Scientist: What surface of the Pur operon repressor does this nanobody cover?

Colleague: Mostly loops, with a little strand, where charged side chains lie beside prolines and backbone groups.

Scientist: The target sequence is MKRAERVAAIIKILSDTPNKLYSLNYFCSLFDAAKSSISEDLQTARQTLQSVDLGIIQTIAGAGGGVKYIPHISDESCRQLQDELCEKLRDSSRILGGGFLYTSDIMFDSDIARRAATVFARKFQNYQAEYVATIETKGIPIATMTAHMLNVPMIVIRRESKISEGSTLSINYFSGSSDRVQKMSVSKRAVAPGSKVLIIDDFMRAGGSVKGIKDILGEFDAEIVGTGIVIASTEPDTKKIQDYCTLLYLGKVDENTKEIQVYSNCQIF

The starting nanobody is DVQLQESGGGLVQAGGSLRLSCAASGSITSAKAVGWWRQAPGKEREFVARIFSYGRISLADSVKGRFTISIDSAENTLALQMNRLKPEDTAVYYCFALYDSNYWGQGTQVTVSS

Colleague: We number each chain sequentially, without an antibody scheme. Mutated residues are the nanobody's, and the partners they touch are the target's. All structures and outcomes here are predictions, with no measured affinities behind them. Each design is compared with the baseline, the best so far.

Scientist: What about serine in place of Tyr54? That CDR2 tyrosine hydrogen-bonds to the backbone of Glu130 and rests against Val152 and Pro153.

Colleague: It ranks far lower, with no reliable pose. Serine keeps a hydroxyl, but probably lacks the reach and the ring to cover that nonpolar patch.

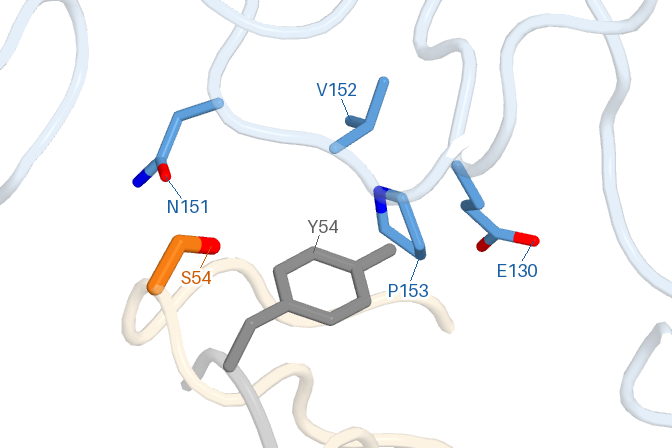
Serine in place of Tyr54, with the old side chain gray, the new orange, and target residues Glu130, Val152 and Pro153 blue. The close-ups each come from a single predicted structure, whose polar contacts are dashed; the text goes by what most predictions agree on, which may be fewer bonds.

Scientist: And aspartate in place of Phe52 with threonine in place of Ser58? In CDR2, the phenylalanine lies against Glu130 and Tyr131, while the serine hydrogen-bonds to Glu130.

Colleague: The pair underperforms badly in silico, leaving the placement uncertain. Aspartate may be repelled by Glu130, though the two mutations cannot be separated.

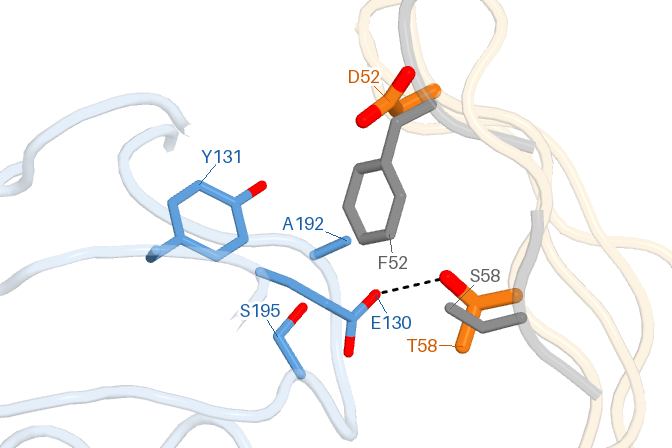
Aspartate 52 and threonine 58 near target Glu130 and Tyr131.

Scientist: Suppose we put tyrosine in place of Phe52, beside those same partners, Glu130 and Tyr131?

Colleague: That ranks lower. The ring keeps its packing and adds hydrogen bonds to Glu130 and Ser195, so the contacts don't explain the drop. Perhaps burying a hydroxyl costs more than those bonds repay.

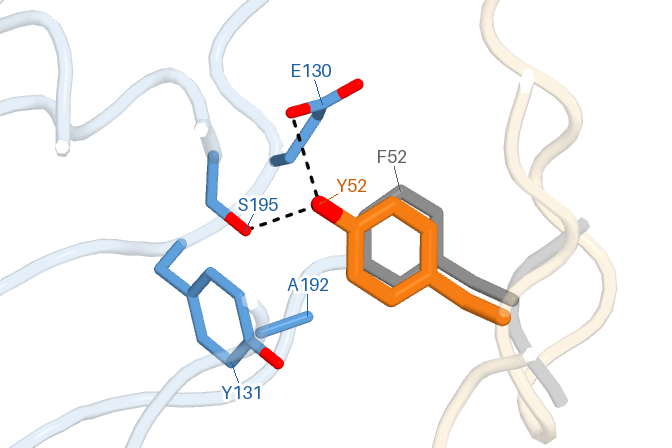
Tyrosine in place of Phe52 near target Glu130, Tyr131 and Ser195.

Scientist: How about histidine in place of Arg56? This CDR2 arginine leans on Gln128 and hydrogen-bonds to the backbone of Gln128 and Ala129.

Colleague: It underperforms by a wide margin, and no dependable pose emerges. Shorter and mostly uncharged, histidine probably cannot span those backbone groups as arginine does.

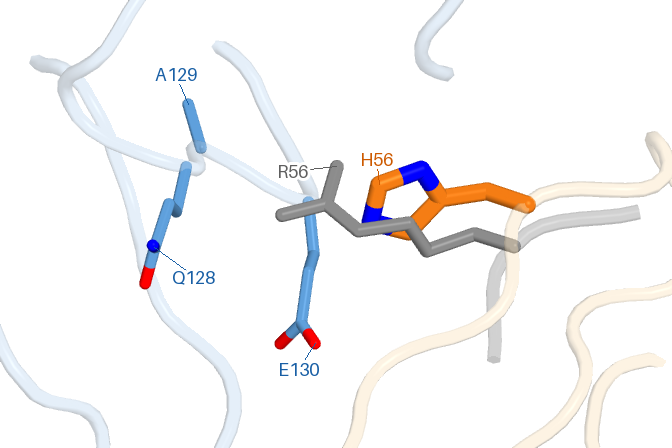
Histidine in place of Arg56 near target Gln128 and Ala129.

Scientist: Take valine in place of Phe52 with aspartate in place of Tyr54. Between them, those rings cover Glu130, Tyr131, Val152 and Pro153.

Colleague: The design ranks much lower and cannot be placed with confidence. Losing both rings probably removes too much packing, and the added acid may not help near Glu130.

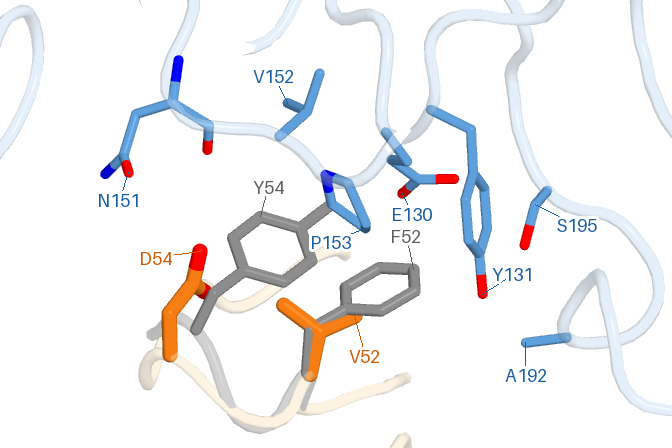
Valine 52 and aspartate 54, laid onto the baseline pose, near target Glu130, Tyr131, Val152 and Pro153.

Scientist: In CDR3, what about methionine in place of Asn102, which sits against Pro193?

Colleague: It underperforms in silico. Methionine still touches Pro193, but the nanobody's Phe96 no longer does. The longer side chain may crowd its neighbor off the proline.

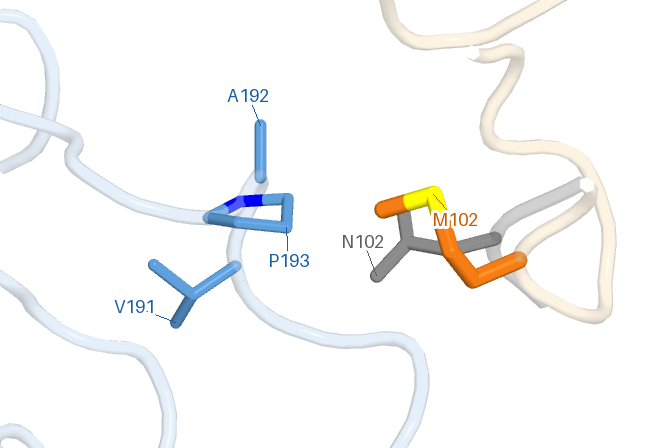
Methionine in place of Asn102 near target Pro193.

Scientist: And lysine in place of Phe52, the ring against Glu130 and Tyr131?

Colleague: Far lower in rank, with no trustworthy pose. A positive charge might seem to suit Glu130, but a flexible chain apparently cannot replace the flat, nonpolar ring.

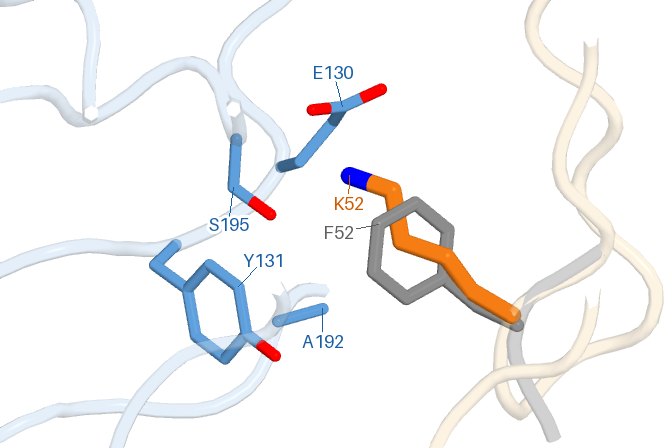
Lysine in place of Phe52, laid onto the baseline pose, near target Glu130 and Tyr131.

Scientist: What does tyrosine in place of Lys32 do? That CDR1 lysine only grazes Arg189.

Colleague: It outperforms the baseline in silico and is carried forward. Tyr32 packs against Arg189, and the nanobody's Leu98 now does too. The mutation probably relieves repulsion between like charges while giving the arginine a ring to lie on.

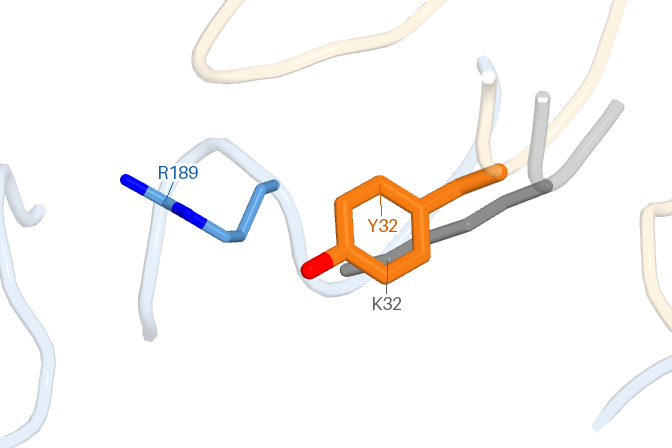
Tyrosine in place of Lys32 near target Arg189.

Scientist: Then asparagine in place of Tyr32 with glutamine in place of Leu98? Both old residues touch Arg189, and the CDR3 leucine also meets Ala192.

Colleague: Together they rank lower. Asn32 hydrogen-bonds to Arg189, Gln98 to the backbone of Val191, and Phe52 reaches Ala192. But the nanobody's Trp37, Tyr54 and Asn102 lose contact with Gly194, Val152 and Pro193, respectively. The new bonds seem not to make up for the lost packing.

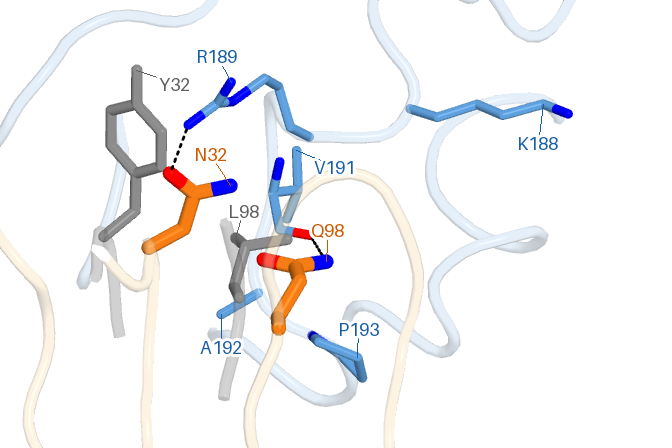
Asparagine 32 and glutamine 98 near target Arg189, Val191 and Ala192.

Scientist: Consider proline in place of Arg50. This CDR2 arginine forms a salt bridge with Glu130 and a hydrogen bond to the backbone of Pro193.

Colleague: Its rank falls steeply, and the pose is unresolved. Proline can supply neither interaction and may also distort the nanobody's strand.

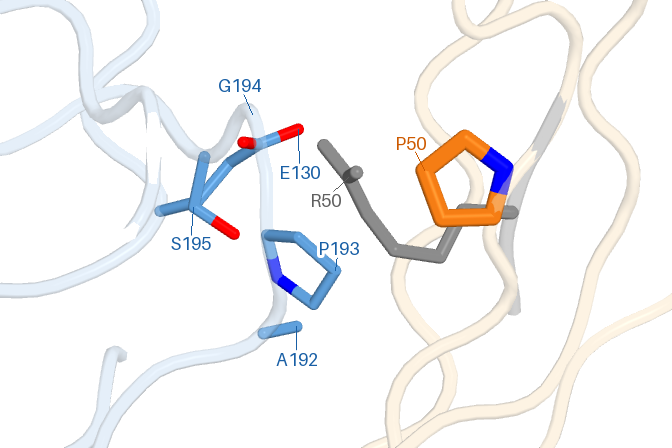
Proline in place of Arg50, laid onto the baseline pose, near target Glu130 and Pro193.

Scientist: What about glutamine in place of Asp100, a CDR3 residue that just brushes Lys188 and Arg189?

Colleague: It underperforms heavily in silico. Gln100 settles against Arg189, while Leu98 loses its contact there. Aspartate's negative charge probably complements those two basic residues, since charges attract without close contact.

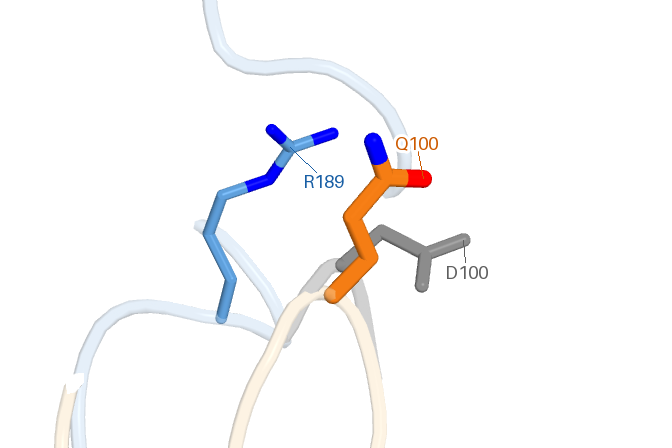
Glutamine in place of Asp100 near target Arg189.

Scientist: And glycine in place of Phe52 with isoleucine in place of Arg56? In the baseline, the ring covers Glu130 and Tyr131, and the arginine bonds to Ala129's backbone.

Colleague: That design ranks far lower, without a convincing pose. Glycine likely leaves a gap, and isoleucine's side chain cannot hydrogen-bond. Either could be responsible.

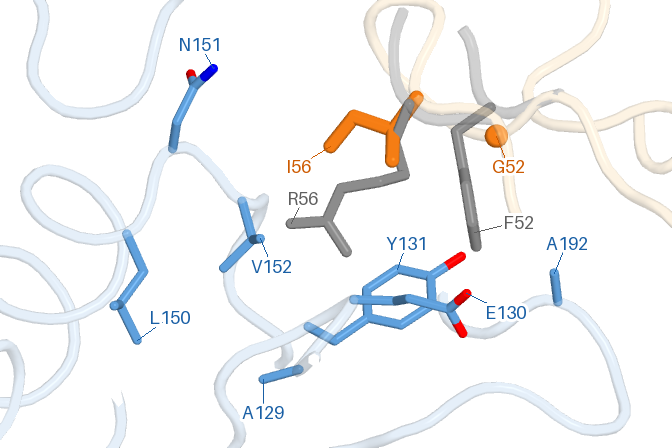
Glycine 52 and isoleucine 56, laid onto the baseline pose, near target Ala129, Glu130 and Tyr131.

Scientist: How about lysine in place of Arg50 with threonine in place of Asn102? The arginine engages Glu130 and Pro193's backbone, and the asparagine rests on Pro193.

Colleague: The pair ranks higher, and both mutations join the baseline. Lys50 keeps the salt bridge and trades the backbone bond for one to Ser195, while Thr102 stays against Pro193. Lysine may fit better, or compact threonine may suit the proline, but neither is tested alone.

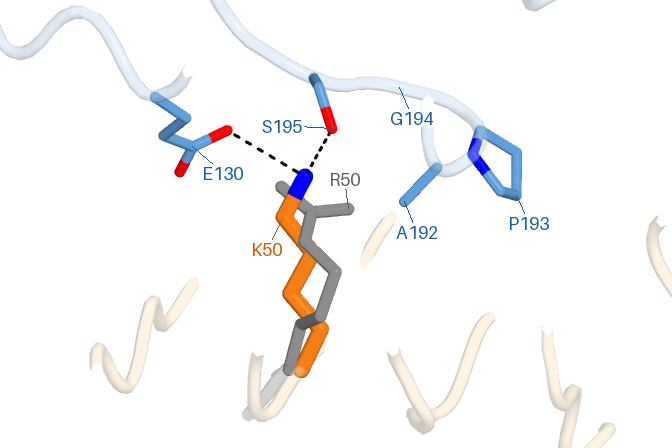
Lysine in place of Arg50 near target Glu130, Pro193 and Ser195.

Scientist: What of aspartate in place of Ser53, a CDR2 residue with no lasting contact with the target?

Colleague: It outperforms the baseline in silico, so it stays. Asp53 makes no consistent contact either, but Tyr32 gains a hydrogen bond to Arg189. Any effect is probably indirect, through loop shape or charge.

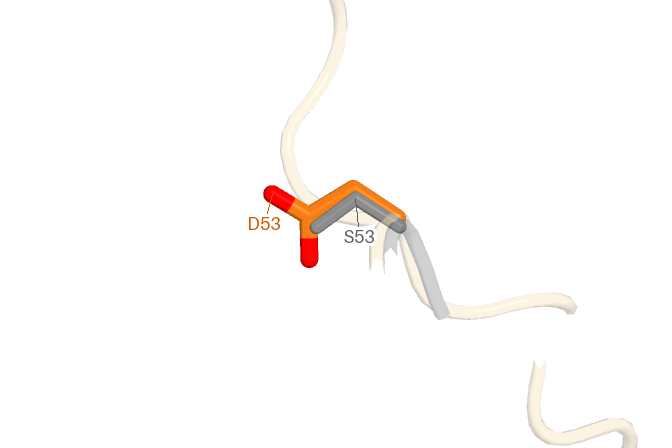
Aspartate in place of Ser53, with no target residue close enough to draw.

Scientist: Take proline in place of Tyr54 with isoleucine in place of Ser101. The tyrosine engages Glu130, Val152 and Pro153, while the CDR3 serine scarcely reaches Lys188.

Colleague: It ranks much lower. Ile101 packs against Lys188, but Pro54 has no stable partner. Phe52 picks up Pro153, and Arg56 leaves Gln128, Ala129 and Glu130 to hydrogen-bond with Asn151. That suggests CDR2 slips without its tyrosine, though isoleucine's share is unknown.

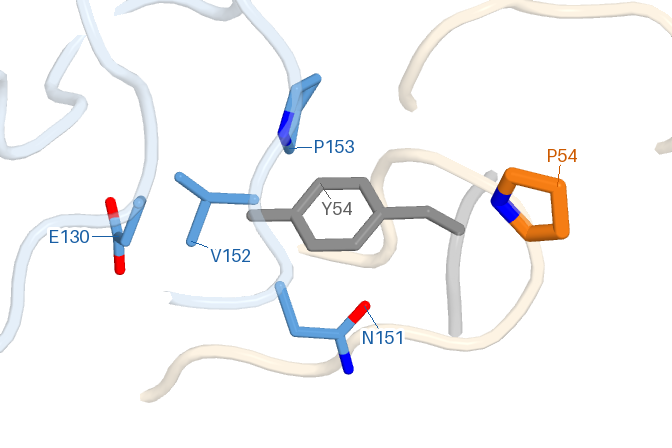
Proline in place of Tyr54 near target Glu130, Asn151, Val152 and Pro153.

Scientist: And leucine in place of Arg56 with arginine in place of Phe96? Arg56 bonds to the backbone of Gln128 and Ala129 and lies against Glu130, while Phe96, in CDR3, touches Pro193.

Colleague: The combination underperforms severely in silico, with no credible pose. It removes hydrogen-bond donors from a polar site and puts charge against a nonpolar proline, so both mutations may hurt.

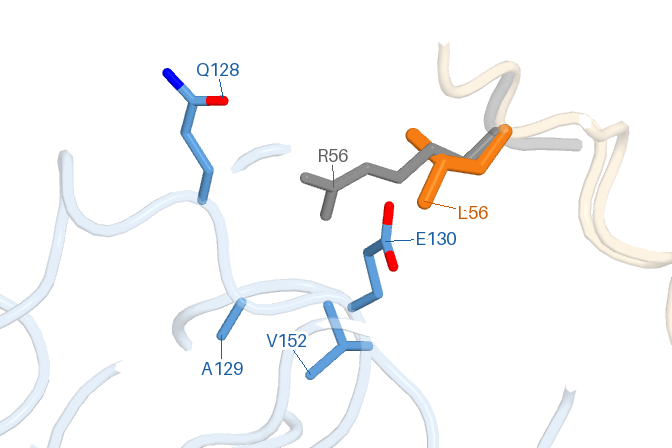
Leucine in place of Arg56, laid onto the baseline pose, near target Gln128, Ala129 and Glu130.

Scientist: What about threonine in place of Tyr54, with its bond to Glu130's backbone and its packing on Val152 and Pro153?

Colleague: The rank drops sharply. Thr54 holds no persistent contact, Tyr32 loses its hydrogen bond to Arg189, and Arg56 loses its bond to Gln128. Like serine, threonine seems too short to do the ring's work.

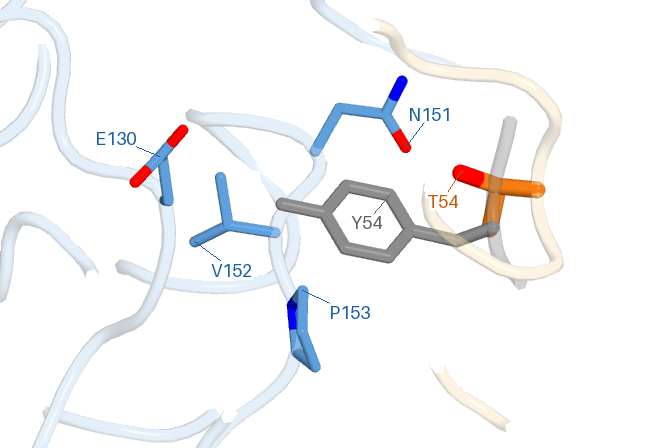
Threonine in place of Tyr54 near target Glu130, Val152 and Pro153.

Scientist: Which design comes out best overall?

Colleague: The one carrying Tyr32, Lys50, Asp53 and Thr102. It ranks far higher than the start, and its predicted interface is moderately confident.

Its sequence is DVQLQESGGGLVQAGGSLRLSCAASGSITSAYAVGWWRQAPGKEREFVAKIFDYGRISLADSVKGRFTISIDSAENTLALQMNRLKPEDTAVYYCFALYDSTYWGQGTQVTVSS

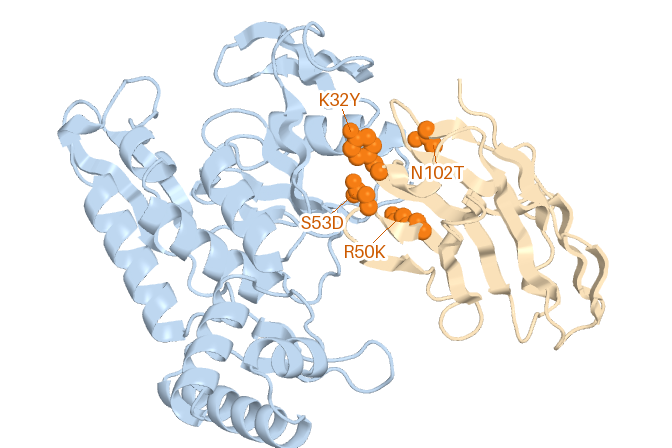
The final complex, with the target pale blue, the nanobody pale orange, and side chains that differ from the start as orange spheres.

Scientist: So what does this target want from a binder?

Colleague: The predictions favor a CDR2 built around the target's Glu130. That means a positive charge at nanobody position 50, phenylalanine at 52, and tyrosine at 54 reaching across Val152 and Pro153. Arg56 supplies hydrogen bonds to the backbone of Gln128 and Ala129, and Ser58 adds one to Glu130.

The target's Pro193 is covered by the nanobody's Trp37, Phe96 and Trp104 and a compact residue at 102, though the tryptophans go untested. Around the target's Arg189, the predictions favor a ring at 32, leucine at 98 and an acid at 100. Aspartate at 53 appears to help indirectly.

They disfavor shrinking or charging the CDR2 rings, replacing Arg56, lengthening residue 102, neutralizing Asp100, and giving up packing for extra hydrogen bonds.